# Nanobody design against Motilimonas acylphosphatase

The target is acylphosphatase from Motilimonas.

Target sequence: MAHIGVEVLVSGVVQGVGFRFFTTREAEKLEITGHVSNLADGDVRVEAYGDPANIKTLLAWLEHGPNSAKVAHLVAKEIPFKQVHAFTVE

Starting nanobody, numbered sequentially rather than by an antibody scheme: QVQLVESGGGLVQAGDSLRLSCAASGRTSPIAAMAWFRQAPGKEREFVAAIRWSDGSTYYADSVRGRFTISKDNAKNTVNLRMNSLKSEDTAIYYCAATRLKSKGIIGRVFLYDYWGQGTQVTVSS

Computed backbone of the complex, before any changes:
Amino acid sequence: MAHIGVEVLVSGVVQGVGFRFFTTREAEKLEITGHVSNLADGDVRVEAYGDPANIKTLLAWLEHGPNSAKVAHLVAKEIPFKQVHAFTVE
Amino acid sequence: QVQLVESGGGLVQAGDSLRLSCAASGRTSPIAAMAWFRQAPGKEREFVAAIRWSDGSTYYADSVRGRFTISKDNAKNTVNLRMNSLKSEDTAIYYCAATRLKSKGIIGRVFLYDYWGQGTQVTVSS
């Protein structure tokens, strides 16, 4: 199956809790590229590209995040695939 | 492990209505959403409608919006698809599917769904 892209907005107690660091580690395990960033409104944004099955696994992880986080809400939308070479923190 | 069983398919005339049901059973993790997909011969499986379990929000493919209605019955762990004004283009095998993921923006994508029924045939003749 062709690679897909998703944009994910994660709300809750999600900044200052290692969310971006652990997201990067999970994405790398799953051969997912893209980036994770903190937004001014307190949300975390993930832009992820990869195999649909691996994206599904990442989404499942993001619904809970690291132990120090409290994820209240997660919204994902599909975006066009973009070829990027790593998963980074921005 | 969730088992899904569809019912209610059949042969009908264009313009008719039909109601499909899907019952969920077995060992459960909480189901976050249930959906109907369909597959016509020679085509890929396509999204029809979905309902999110937590708040009952409904989602429809453009091709069926206004004609089909998805609903759930919490007491029976079932989801229903009422199909009105059927067209020959609606002829397909209809599959019930379920996911444990709470993501809502991609609720119409096949890869999101972990559990699938065996399908029920709907045939609409002119």

All structures and outcomes here are computed predictions, with no experimental measurement behind them.

## CDR3 between the target's helix and strands

In trial 1, K102R leaves predicted binding essentially unchanged. Binder K102, in CDR3, lies against E63 on the target's helix and hydrogen-bonds to it through the backbone. Arginine keeps these contacts and adds a salt bridge to E63, with no evident benefit. The starting design remains the parent, the best design so far, on which the next change is made.

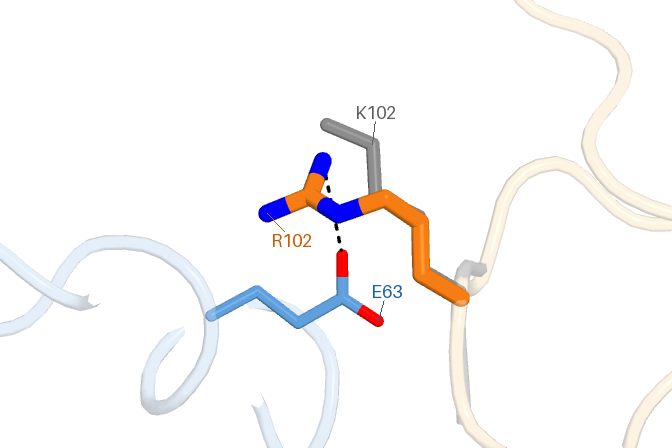
K102R beside target E63, with the old side chain in gray, the new one in orange and the target in blue. Throughout, dashed lines are the polar contacts of just the one model drawn; the discussion ignores those that don't recur across predictions.

In trial 2, F111W is predicted to bind far better. Binder F111 rests on target I4, P52 and K56, with a backbone hydrogen bond to K56. Tryptophan keeps that bond and the packing on I4 and P52, and reaches V6, I55 and L59. It also hydrogen-bonds to target E78. The larger indole probably fills this hydrophobic patch between helix and strands more fully, while offering an NH that phenylalanine lacks. This design becomes the parent.

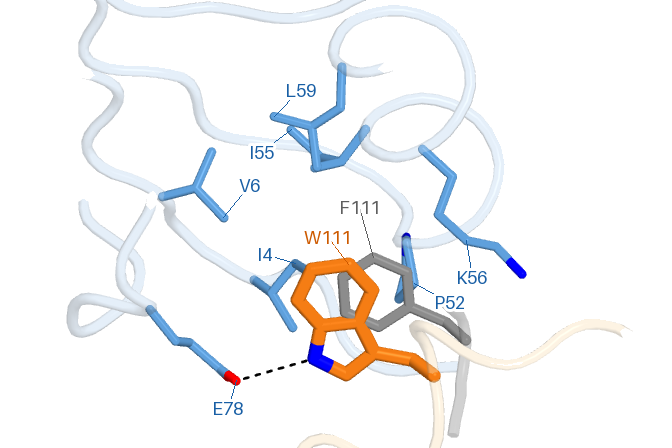
F111W among target I4, V6, P52, I55, K56, L59 and E78.

Trial 3 combines S103N/G105T/R109K, and predicted affinity decreases sharply. Binder N103 only grazes target A76, T105 gains a hydrogen bond to the A76 backbone, and K109 keeps the salt bridge that arginine makes with target E78. Elsewhere, binder K102 stops packing against target E63. These modest shifts do not explain so large a drop, and no single change can be blamed.

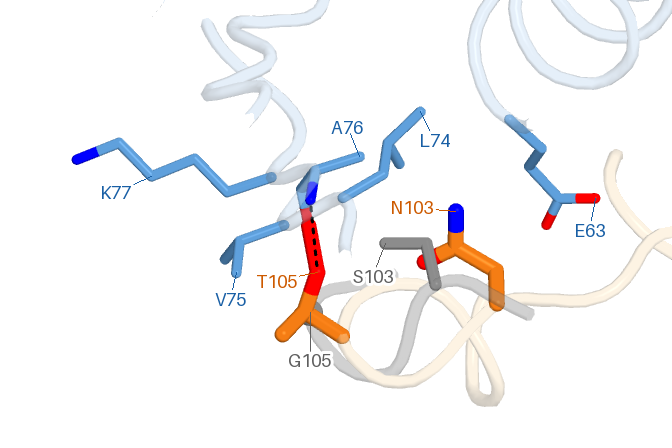
S103N and G105T near target E63 and the strand from L74 to K77.

In trial 4, K104L/W111F/L112W underperforms the parent in silico. Binder position 104 has no stable target contact with either side chain. W112 gains packing on target L59, but F111 gives up V6, I55, L59 and the hydrogen bond to E78. Binder Y113 gains a backbone hydrogen bond to target K56, while binder I106 leaves target A76. Given trial 2, the loss of W111 is the likeliest cause.

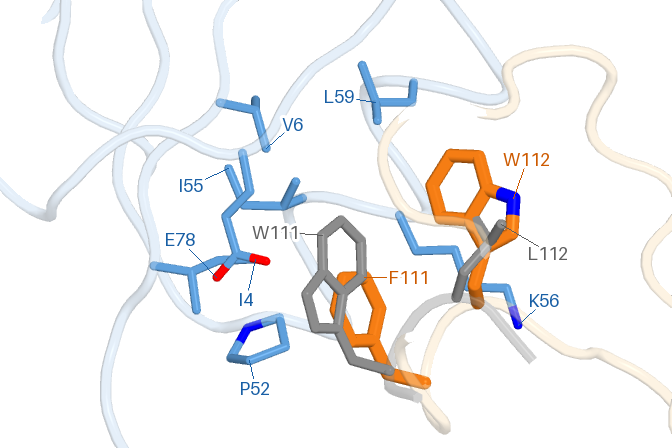
W111F and L112W with target I4, V6, I55, K56, L59 and E78.

Trial 5, L101W/I106V/Y113M, is predicted to weaken binding greatly. Binder L101 lies on target K56, L59 and A60, whereas tryptophan sits further along the helix, on L59, A60 and E63. Binder I106 covers target A76, K77 and E78, but valine makes no lasting contact here. M113 adds a backbone hydrogen bond to target K56. Contacts shift on both helix and strand, so the cause cannot be assigned.

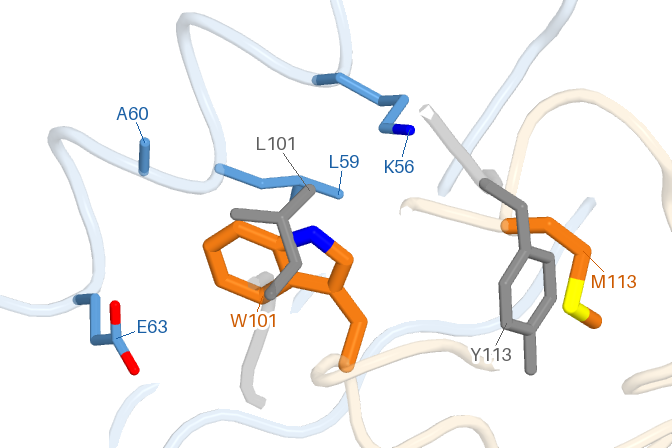
L101W and Y113M beside target K56, L59, A60 and E63.

In trial 6, W111D is predicted to bind far worse. The nanobody no longer adopts a reliable pose, so new contacts cannot be described. Aspartate is short and charged, which probably suits neither the hydrophobic patch that W111 covers nor the nearby negative charge of target E78.

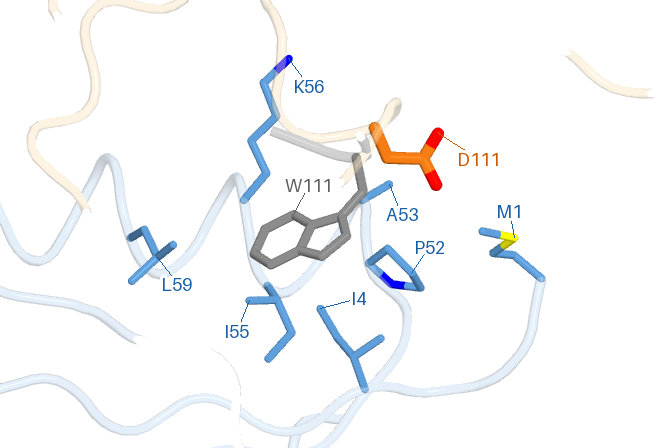
W111D with target I4, P52, I55, K56 and L59.

## The helix face and the neighbouring strand

Trial 7 makes L101W alone, and predicted binding is reduced. Tryptophan keeps target L59 and A60 but trades K56 for E63 and L74. The loop rearranges its contacts: binder R100 forms a salt bridge with target E63, binder K102 leaves E63 to pair with the backbone of target A76, and binder I106 loses target K77. The backbone of binder Y113 also bonds to target K56. The bulky ring seems to force a less favorable fit, despite the new contacts.

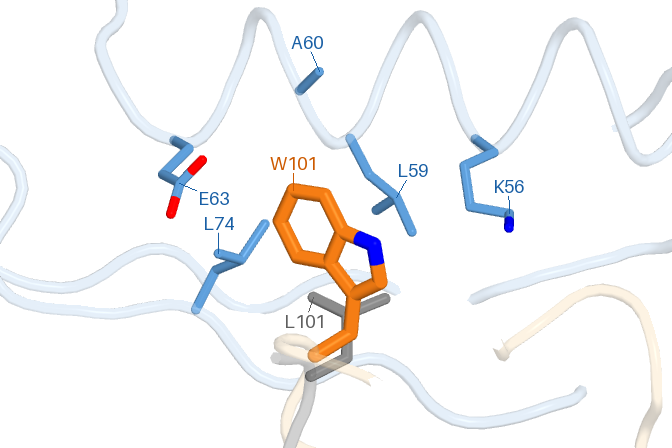
L101W near target K56, L59, A60, E63 and L74, with the old binder laid onto the new pose.

With I106M in trial 8, predicted affinity decreases steeply. Methionine touches the same target residues as isoleucine: A76, K77 and E78. The difference appears at binder W111, which loses its packing on target V6 and its hydrogen bond to E78. A longer, unbranched side chain at 106 may disturb the way the tryptophan sits.

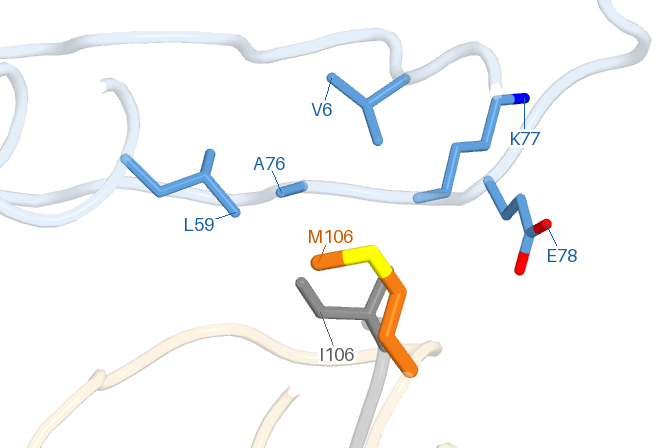
I106M with target V6, L59, A76, K77 and E78.

In trial 9, L101E strongly underperforms the parent in silico. Of leucine's contacts with target K56, L59 and A60, glutamate keeps only L59, and it brings a negative charge close to target E63. Binder K102 also loses its backbone hydrogen bond to E63. Charge repulsion and reduced hydrophobic packing are both plausible causes.

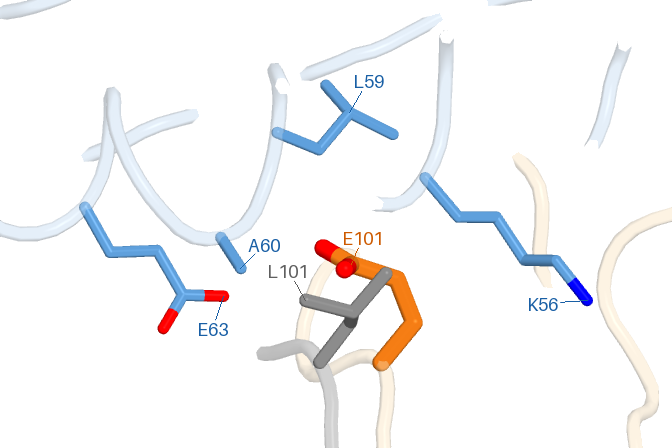
L101E beside target K56, L59, A60 and E63.

Trial 10, D114S, is predicted to bind worse. Binder D114 forms a salt bridge with target K56, and serine replaces it with a neutral hydrogen bond. The small hydroxyl appears to be a poorer partner for this lysine, though one substitution cannot show that a charge is required.

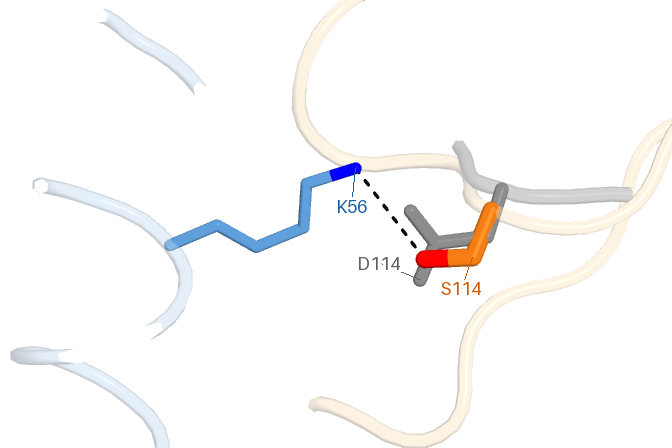
D114S next to target K56.

In trial 11, R100K leaves predicted binding about the same. Arginine and lysine both only brush target E63, so exchanging one positive side chain for another alters little at the interface. The parent keeps R100.

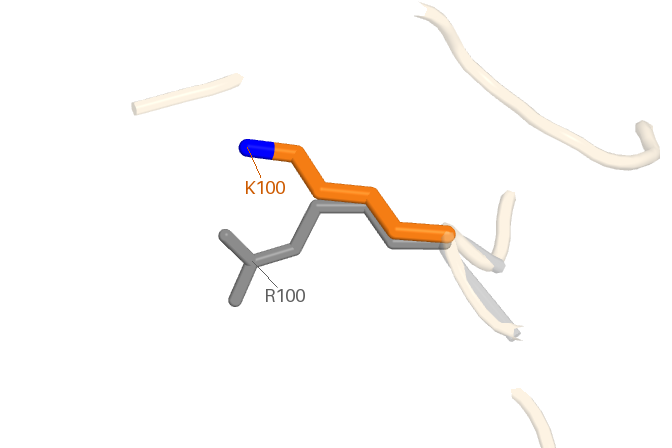
R100K, with no target residue close enough to be drawn.

Trial 12 combines G105A/W111Y/L112Y, and predicted binding is greatly reduced. In the parent, binder G105 lightly touches target A76 and K77, and binder L112 skims target K56, while W111 is extensively engaged. The variant cannot be placed on the target with confidence. Replacing the indole is a reasonable suspect, but the trial does not separate the three changes.

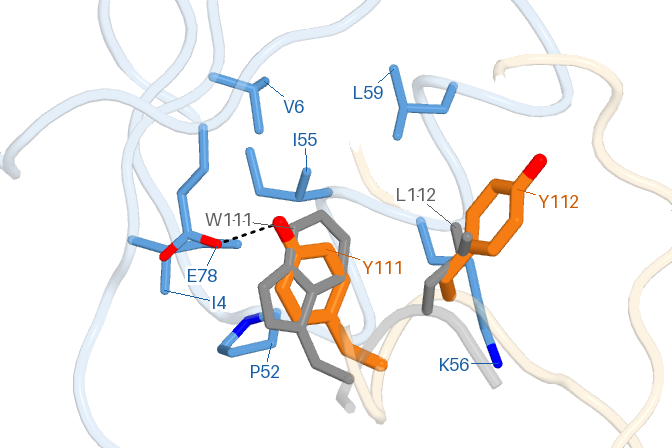
W111Y and L112Y with target I4, V6, P52, K56, L59 and E78.

## The strand edge and the patch around target E78

In trial 13, S103T/I106V/D114N is predicted to strengthen binding. Binder S103 makes only glancing contact with target E63, L74 and A76. Threonine hydrogen-bonds to E63 through both backbone and side chain and nestles against L74 and A76, plausibly helped by its extra methyl group. Binder K104 gains a backbone pairing with target L74, although binder K102 no longer packs against E63.

Meanwhile, V106 keeps target A76 and K77 but loses E78, and N114 gives up the salt bridge and hardly meets target K56. The contacts point toward T103, but no variant isolates it. All three changes join W111 in the new parent.

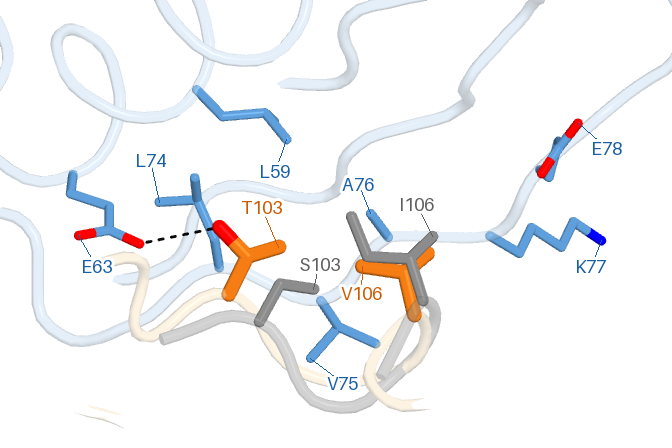
S103T and I106V with target L59, E63 and the strand from L74 to E78.

Trial 14, T103K/R109K/L112S, is predicted to bind much worse. No dependable pose emerges. The changes replace the threonine fitted against target E63, L74 and A76, the arginine paired with target E78, and a leucine at the fringe of target K56. Lysine may be too long for the threonine's site, but its share of the loss is unknown.

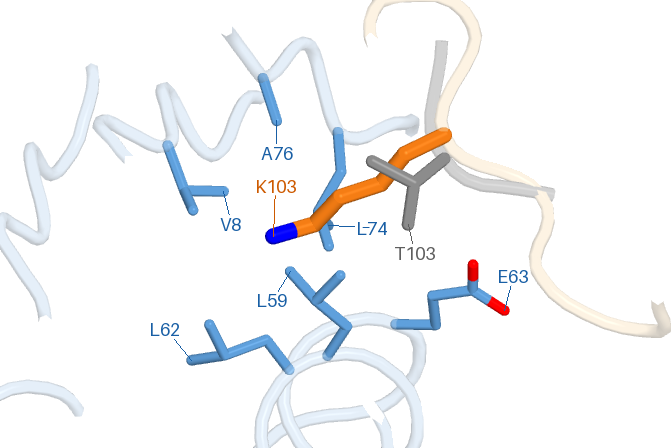
T103K near target L59, L62, E63, L74 and A76, with the variant laid onto the parent's pose.

Trial 15 makes R109K alone, and predicted affinity decreases sharply. Binder R109 forms a salt bridge with target E78, and with lysine the nanobody's placement becomes uncertain. Positive charge alone seems insufficient, and arginine's reach and broad guanidinium group may matter. Lysine does keep the bridge in trial 3, but that design also fares far worse. This change could be enough to account for trial 14.

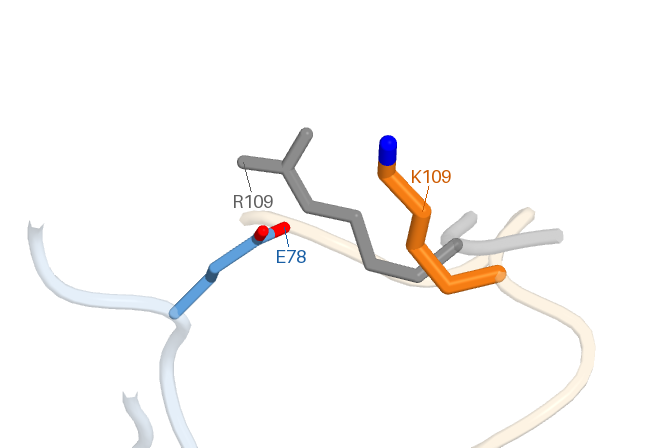
R109K next to target E78.

In trial 16, W111F is predicted to weaken binding greatly. In this parent, W111 contacts target I4, V6, P52, K56, L59 and E78, with hydrogen bonds to K56 and E78. Phenylalanine retains only the packing on I4 and P52, and binder L101 loses target L59 as well. This mirrors trial 2 and suggests that the indole also helps seat other parts of the loop.

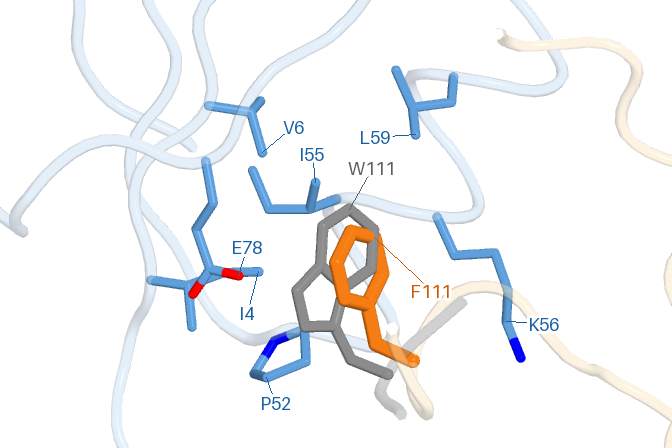
W111F among target I4, V6, P52, I55, K56, L59 and E78.

Trial 17, T103E/R109N/N114W, underperforms the parent by a wide margin in silico. The pose is too uncertain to read contacts from. Glutamate at 103 could repel target E63, asparagine at 109 cannot form a salt bridge with target E78, and tryptophan at 114 adds bulk near target K56. Any of these could contribute.

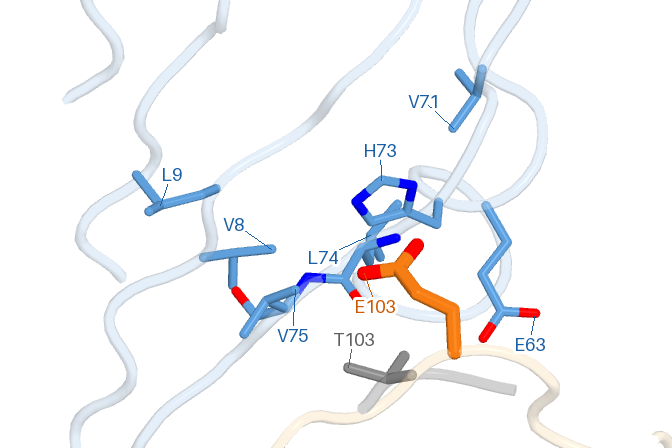
T103E near target E63, H73, L74 and V75, with the variant laid onto the parent's pose.

With V106I in trial 18, predicted binding is improved. Both side chains rest on target A76 and K77, so the contacts do not explain the gain, though isoleucine's extra carbon may fit the strand more closely. The result suggests that trial 13 improves in spite of I106V. The design with I106 restored becomes the parent.

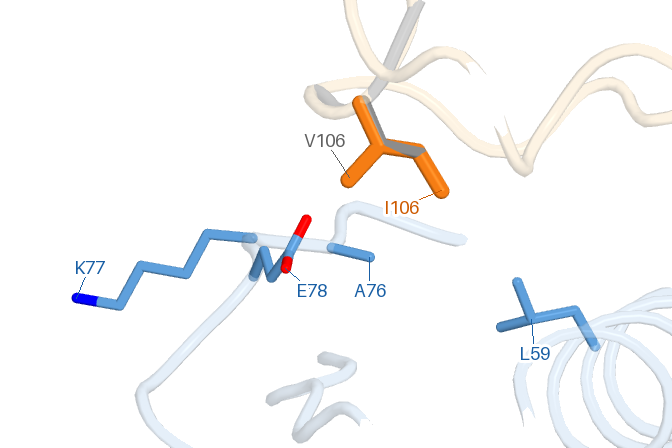
V106I with target L59, A76, K77 and E78.

In trial 19, T103L/K104V/I106Y is predicted to bind far worse. In the parent, binder T103 links target E63 to L74 and A76, binder K104 pairs its backbone with L74 and A76 while lying on V75, and binder I106 covers A76 and K77. The variant has no trustworthy pose. Losing the hydroxyl at 103 and adding a ring at 106 could both disrupt this stretch, but none of the three changes is isolated.

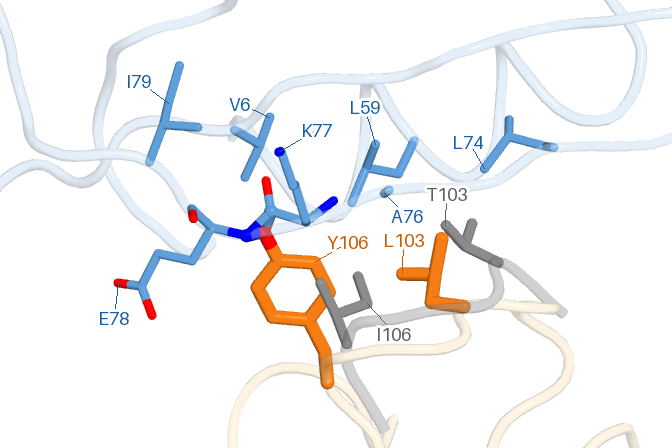
T103L and I106Y with target V6, L59, L74, A76, K77 and E78.

## The whole interface

The best design comes from trial 18. It carries S103T/F111W/D114N relative to the start, is predicted to bind far better than the start, and has a confidently modelled interface formed by CDR3.

Final sequence: QVQLVESGGGLVQAGDSLRLSCAASGRTSPIAAMAWFRQAPGKEREFVAAIRWSDGSTYYADSVRGRFTISKDNAKNTVNLRMNSLKSEDTAIYYCAATRLKTKGIIGRVWLYNYWGQGTQVTVSS

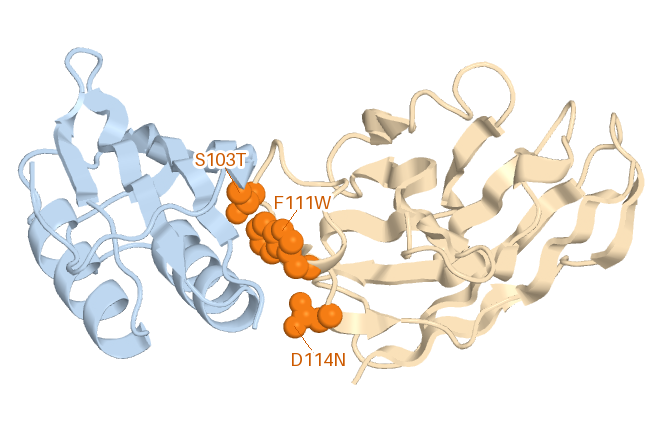
The final complex, with the target in pale blue, the binder in pale orange and the side chains that differ from the start as orange spheres.

The predictions most clearly favor tryptophan at binder position 111. It covers target I4, V6, P52, I55, K56 and L59, and hydrogen-bonds to E78 and, through its backbone, to K56. Beside it, they favor arginine at 109 for the salt bridge with target E78.

Along the target's strand, the favored side chains are compact and beta-branched. Isoleucine at 106 does better than valine or methionine on target A76 and K77. Threonine at 103 offers a hydroxyl to target E63 and packing to L74 and A76, although its benefit is seen only alongside D114N. The binder's backbone also takes part, with K104 pairing to target L74 and A76 and K102 bonding to target E63.

On the helix, the predictions favor a medium-sized hydrophobic residue at binder position 101, where leucine spans target K56, L59 and A60. Position 114 supplies a polar partner for K56: asparagine hydrogen-bonds to it in the final design, but is not shown to be better than aspartate, and serine does worse than aspartate. Exchanging lysine and arginine at binder positions 100 and 102 makes little difference.

The predictions disfavor a smaller ring or an acid at 111, lysine at 109, methionine at 106, and tryptophan or glutamate at 101. Several of these also cost contacts elsewhere in CDR3, so a change is best judged by how the whole loop is predicted to sit.